The target is the PID domain of human C-Jun-amino-terminal kinase-interacting protein 1.

Target sequence: SDWVDQFRVKFLGSVQVPYHKGNDVLCAAMQKIATTRRLTVHFNPPSSCVLEISVRGVKIGVKADDSQEAKGNKCSHFFQLKNISFCGYHPKNNKYFGFITKHPADHRFACHVFVSEDSTKALAESVGRAFQQFYKQFVE

Starting minibinder sequence: NKTEAEKVDEDIAIAINLFEMVKRYFMNKDNPTEDDIKEFQELSKNFEKRMEKLLKERADAGDDDESQ

This is the structural model for those sequences.
Amino acid sequence: SDWVDQFRVKFLGSVQVPYHKGNDVLCAAMQKIATTRRLTVHFNPPSSCVLEISVRGVKIGVKADDSQEAKGNKCSHFFQLKNISFCGYHPKNNKYFGFITKHPADHRFACHVFVSEDSTKALAESVGRAFQQFYKQFVE
Amino acid sequence: NKTEAEKVDEDIAIAINLFEMVKRYFMNKDNPTEDDIKEFQELSKNFEKRMEKLLKERADAGDDDESQ
Repeated sequence: SDWVDQFRVKFLGSVQVPYHKGNDVLCAAMQKIATTRRLTVHFNPPSSCVLEISVRGVKIGVKADDSQEAKGNKCSHFFQLKNISFCGYHPKNNKYFGFITKHPADHRFACHVFVSEDSTKALAESVGRAFQQFYKQFVE
Repeated sequence: NKTEAEKVDEDIAIAINLFEMVKRYFMNKDNPTEDDIKEFQELSKNFEKRMEKLLKERADAGDDDESQ
């Protein structure tokens, strides 16, 4: 039960979304970010990161440069599972993954979007397993 | 400081969100095993028990909040 899974992905960005769940919300966020980045990829390449999945939450770790790897204990962003309302990969392109968070201080939702060179099905499975195990601790 | 009603409302919202994510996880499996099915059934029963308890706590806490 104290497991941690790690996935190397590229972070494409975060966008505000109008609702806390749904494949349509997720896909719209992915499209918005993909469209915006298509014009700037040569000047703003996506950041390499490590997504760390556990029952405690989802950590968006360190930038890809070597200094960030040497400082691997430091976290760029961390989201508790109670604040993640939806996650998944794009049904037409499983290399795109995202999750939707509710900010504790306001009523806004954000979708955080990632891409991998490989399928993100294992990543989605890991997040689902984390929710399952956190749920068991919550209800017992 | 949150009131007891607010704490229970938060727990209710968290429980619903977590169970929705768990339900989605199991429903999206391509080839669920018998163990997967048994686990989902057990988690569903635990959800019902937890929600029943939380709803009773909410009713008790709601009476206290209305006295303010």

Every structure and outcome here is a computed prediction, and none rests on a binding measurement.

## Step 1: D11Q

Following D11Q, in the binder's first helix, predicted binding to the target is essentially unaltered. D11 rests against target F138, and glutamine does the same. The contact with this aromatic ring apparently does not depend on a negative charge. The starting design remains the running best.

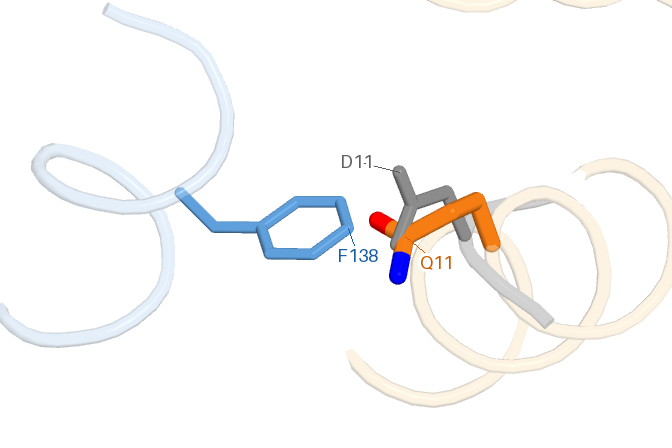
D11Q beside target F138, with the old side chain in gray, the new one in orange and the target in blue. Only one of the repeated predictions is pictured each time, with dashes for its possible hydrogen bonds; a bond that most other predictions lack is treated as absent in the text.

## Step 2: M21W

The M21W variant is predicted to bind far less strongly than the running best. M21, in helix 1, lies against target F86 and F131. Tryptophan keeps those neighbors and also reaches target S85, C87 and V127, but binder R24 shifts its hydrogen bond from the backbone of target C87 to that of S85, and binder Y25 loses target E125. The rigid indole probably crowds a site that flexible methionine fits, so M21 stays.

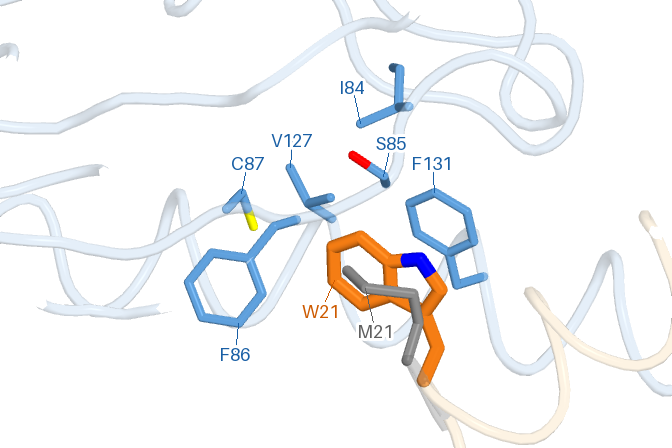
M21W among target I84, S85, F86, C87, V127 and F131.

## Step 3: L18R

With L18R in place, the binder is predicted to underperform the running best by a wide margin. L18 projects from helix 1 into an aromatic cluster formed by target F131, F134, Y135 and F138. The arginine variant cannot be placed reliably on the target, so its contacts are unknown. The likely cost is burying a charge where a hydrophobic side chain sat. L18 is retained.

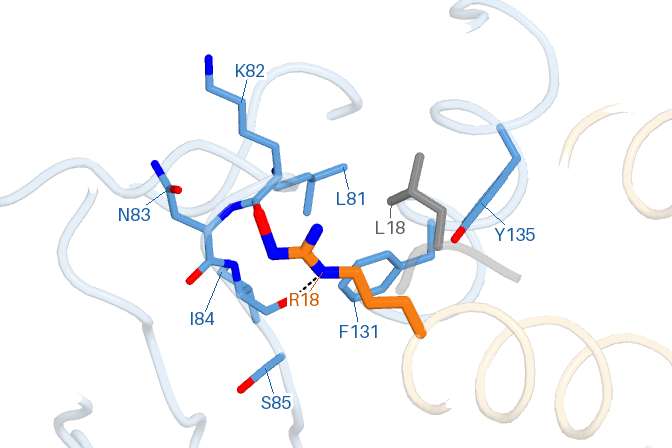
L18R with target L81 through S85, F131 and Y135.

## Step 4: Y25Q

Following Y25Q, predicted binding is enhanced. Y25, in helix 1, hydrogen bonds to target E125 and lies against E125, G128 and Q132, whereas glutamine keeps only the contact with G128. Elsewhere, binder R24 and N46 gain hydrogen bonds to target N23 and E140, respectively, while binder F26 leaves target Q132 and the backbone of binder F47 loses its bond to target Y135. This mixed exchange does not clearly explain the gain. Y25Q is carried forward.

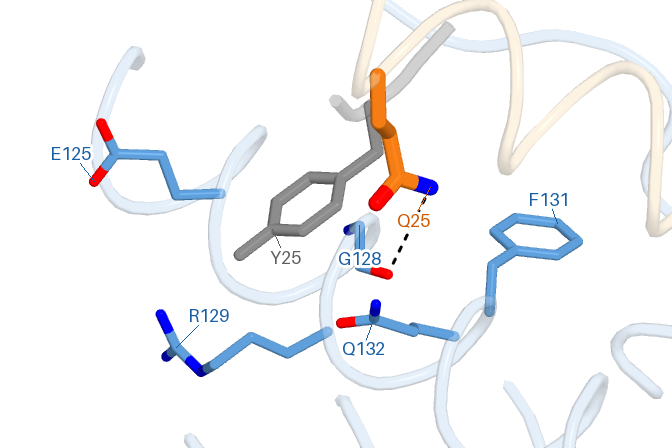
Y25Q near target E125, G128, R129, F131 and Q132.

## Step 5: R50K

In the prediction, the R50K variant seems to bind slightly more strongly than the running best. R50, in helix 2, touches target V139. Lysine keeps that contact, lies against target F138 and hydrogen bonds to its backbone. Binder L43 also reaches target Q132, and the backbone bond from binder F47 to target Y135 returns. The slimmer lysine may fit better at this end of the target helix. R50K joins Y25Q in the running best.

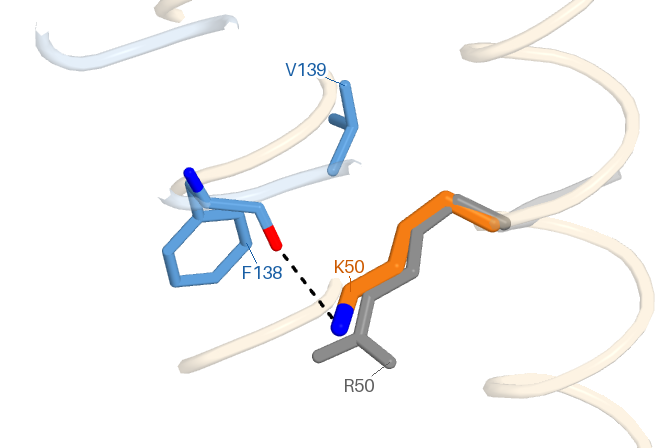
R50K beside target F138 and V139.

## Step 6: F47L

With F47L in place, the binder is expected to underperform the running best. F47, in helix 2, contacts target Y135 and hydrogen bonds to it through the binder backbone. Leucine preserves both interactions, although binder R24 loses its bond to target N23. The local contacts do not explain the decline; the larger aromatic ring may better support the binder's helices around Y135. F47 stays.

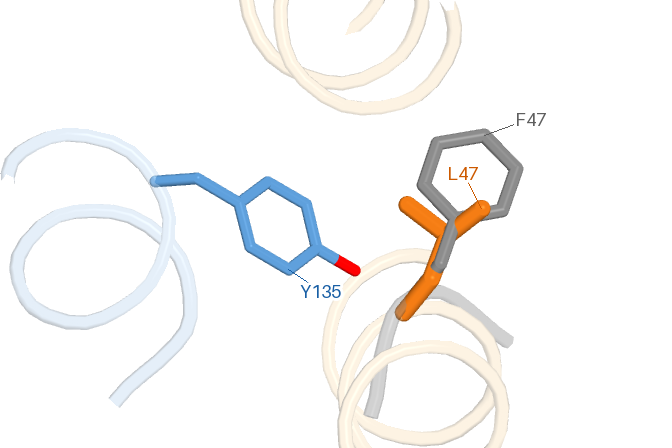
F47L next to target Y135.

## Step 7: L43Y

Following L43Y, modelled binding is about the same. L43, in helix 2, sits against target Q132, Y135 and K136. Tyrosine keeps Y135, including the bond from the binder backbone, and K136, while binder V22 and Q25 take over contact with Q132. Losses include the salt bridge from binder E39 to target K136. The changes appear to offset each other, and L43 is kept.

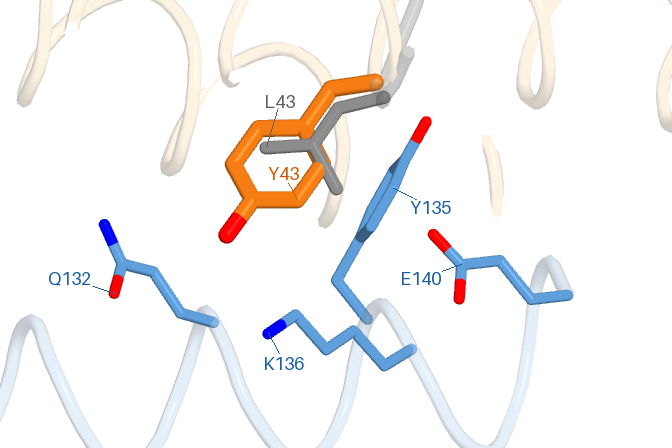
L43Y with target Q132, Y135, K136 and E140.

## Step 8: E20H

The E20H variant is predicted to bind about as strongly as the running best. E20, in helix 1, forms a salt bridge with target K21, which histidine only grazes. The bridge seems to contribute little, as is common for charge pairs that compete with water. The substitution is not carried forward.

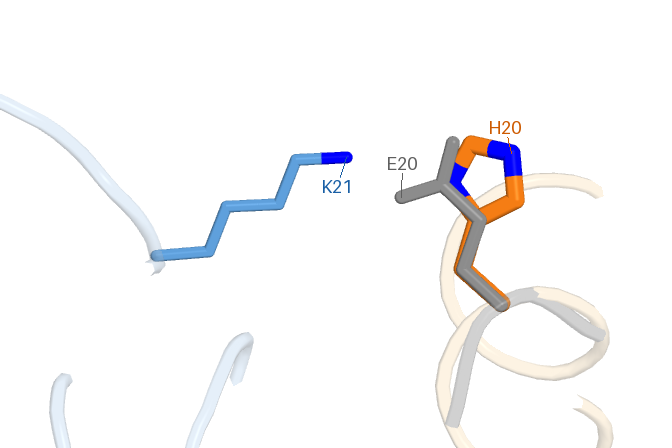
E20H beside target K21.

## Step 9: E39L

With E39L in place, the binder roughly matches the running best in predicted binding. E39, in helix 2, pairs with the positive charge of target K136. Leucine cannot form that salt bridge and makes only glancing contact with target Q132 and K136. This charge pair also appears dispensable, and a hydrophobic side chain finds little to rest on in its place. E39 remains.

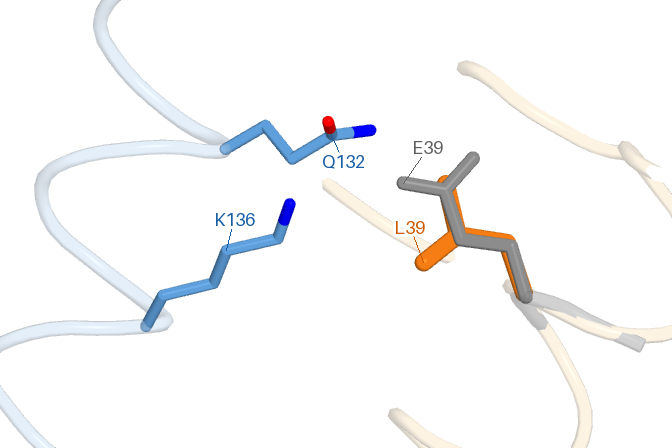
E39L near target Q132 and K136.

## Step 10: E20D

Following E20D, computed binding is effectively unchanged. Aspartate is a methylene shorter than glutamate but still forms the salt bridge with target K21, and the rest of the interface is undisturbed. Together with the histidine result, this suggests that neither reach nor charge matters much at binder position 20. The running best keeps E20.

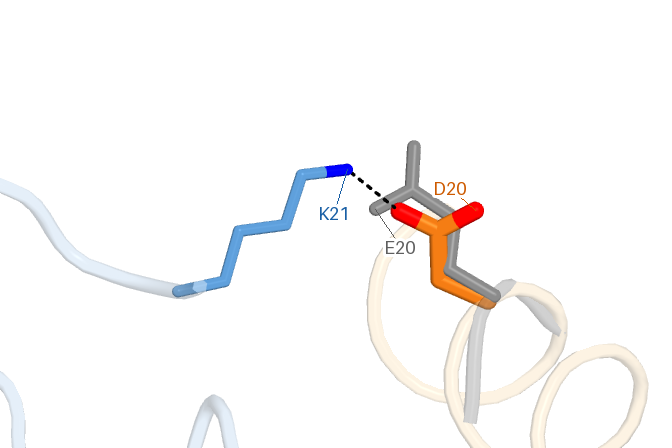
E20D next to target K21.

## Step 11: F47V

The F47V variant is expected to bind far less strongly than the running best. F47 meets target Y135, but the valine variant yields no dependable bound arrangement to compare. Phenylalanine, leucine and valine rank in order of size, which suggests that bulk here supports the binding surface. Valine's branching near the backbone also suits a helix poorly and may add to the cost. F47 is retained.

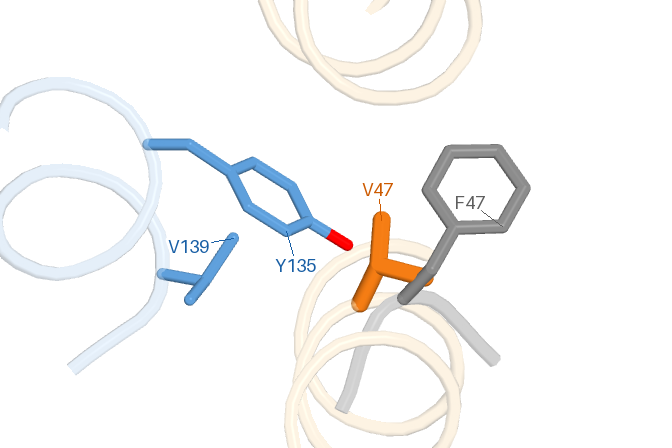
F47V with target Y135 and V139.

## Step 12: N46H

With N46H in place, the binder falls short of the running best in predicted binding. N46, in helix 2, only brushes target Y135, V139 and E140. Histidine settles against V139, but binder L43 loses target Q132 and binder F47 no longer rests against target Y135. The ring may disturb its neighbors, though the same losses came without penalty in E39L, so they are not a sufficient explanation. N46 stays.

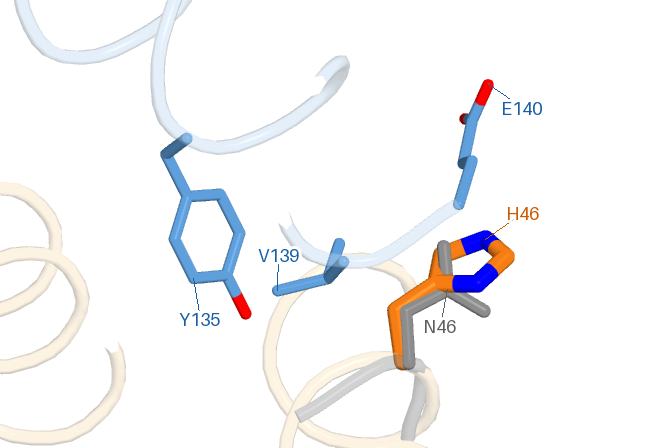
N46H near target Y135, V139 and E140.

## Step 13: Q25Y

Following Q25Y, which restores the starting residue, predicted binding is about the same. Glutamine lies against target G128 and, in this comparison, hydrogen bonds to its backbone. Tyrosine also touches G128 but bonds to target E125 instead, and binder R24 loses target N23. Glutamine's advantage from step 4 is not evident now that K50 is present, so it may be modest or depend on context. Q25 remains in the running best.

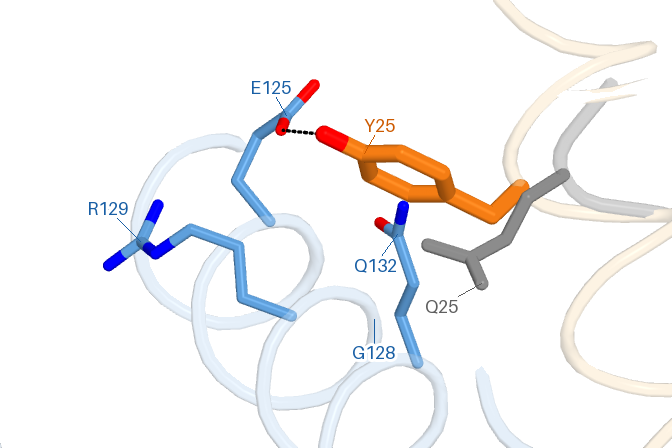
Q25Y with target E125, G128, R129 and Q132.

## Step 14: E20W

As modelled, the E20W variant seems to bind about as strongly as the running best. Tryptophan exchanges the salt bridge with target K21 for packing against K21 and F86. Binder N17 picks up a hydrogen bond to that lysine, and binder E10 pairs with target K82. Position 20 apparently has room for a large ring but gains nothing overall from it. E20 is kept.

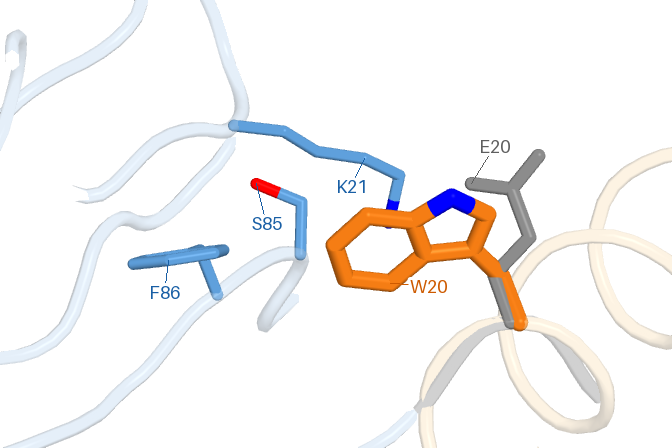
E20W beside target K21, S85 and F86.

## Step 15: A15L

With A15L in place, the binder is predicted to outperform the running best. A15, a helical turn from binder L18, offers only a methyl group to target F138. Leucine meets the same ring and probably covers more of it, extending the hydrophobic center of the interface. Binder N46 also settles against target V139, while binder F47 loses its packing against target Y135. A15L is carried forward with Y25Q and R50K.

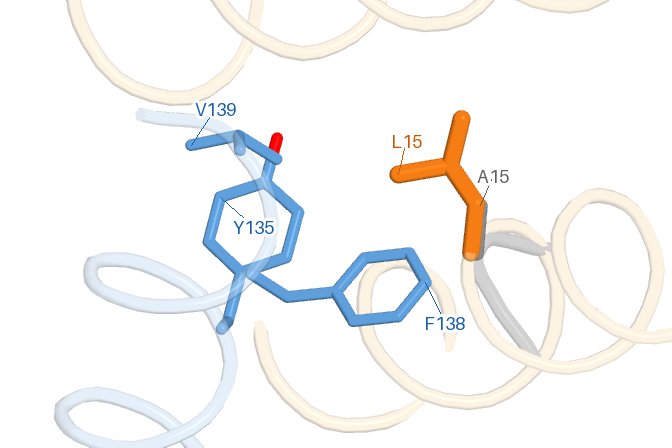
A15L with target Y135, F138 and V139.

## Step 16: N46L

Following N46L, computed binding is essentially unaltered. Asparagine now rests on target V139, and leucine does likewise. A nonpolar partner should suit valine, but binder K50 loses its hold on target F138, and binder R24 loses its bond to the backbone of target C87 and comes near the like charge of target K21. These changes may cancel any local benefit. N46 stays.

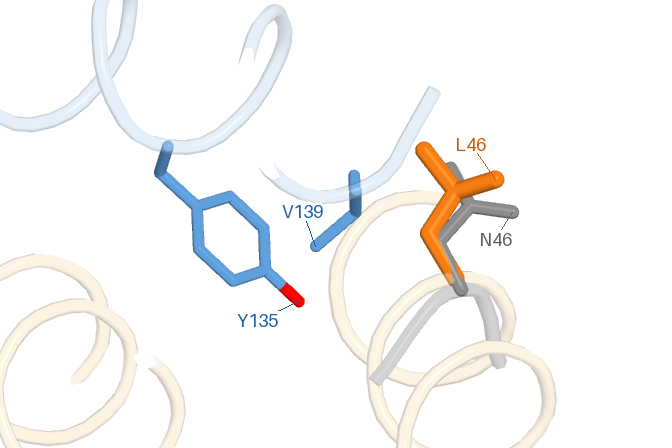
N46L near target Y135 and V139.

## Step 17: D60L

The D60L variant is predicted to bind about as strongly as the running best. Position 60 lies far along helix 2, where neither aspartate nor leucine makes lasting contact with the target. Some contacts shift elsewhere, with binder E20 pairing with target K21 and binder K50 leaving target F138, but with no evident net effect. D60 is retained.

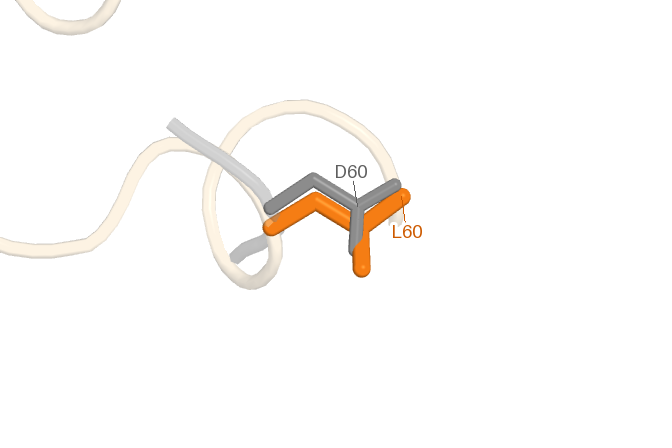
D60L, with no target residue close enough to be drawn.

## The best design

The best design carries A15L, Y25Q and R50K. It is predicted to bind far better than the starting design, and its interface is modelled with confidence.

Final sequence: NKTEAEKVDEDIAILINLFEMVKRQFMNKDNPTEDDIKEFQELSKNFEKKMEKLLKERADAGDDDESQ

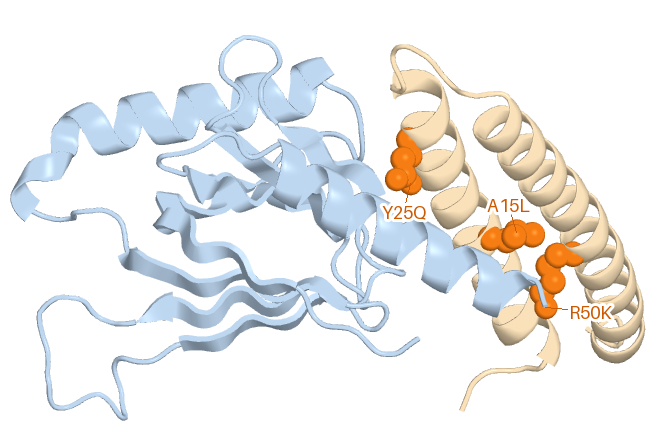
The whole final complex, with the target in pale blue, the binder in pale orange and the side chains that differ from the start as orange spheres.

## What this target wants

The predictions favor a hydrophobic helical face against the target's aromatic residues. Binder L18 sits at its center, among target F131, F134, Y135 and F138. Leucine serves better than alanine at binder position 15, against target F138, and flexible methionine serves far better than tryptophan at position 21, against target F86 and F131. Binder I14, F19 and V22 complete this face, while binder N17 and R24 hydrogen bond to the target backbone at I84 and C87. These supporting positions were not varied, so their importance is inferred from contacts alone.

On helix 2, the predictions favor phenylalanine at position 47, near target Y135, and slightly prefer lysine to arginine at position 50, where it reaches the backbone of target F138. Glutamine at binder position 25, facing target G128, is a reasonable choice, though its edge over tyrosine appears in only one of the two comparisons. Binder positions 11, 20, 39, 43 and 60 accept the substitutions tried without predicted gain, and the salt bridges to target K21 and K136 appear optional.

The substitutions to avoid, because of large predicted losses, are charged arginine at binder position 18, bulky tryptophan at 21 and small, branched valine at 47. Leucine at 47 and histidine at 46 carry smaller but clear predicted penalties, although leucine at 46 is tolerated.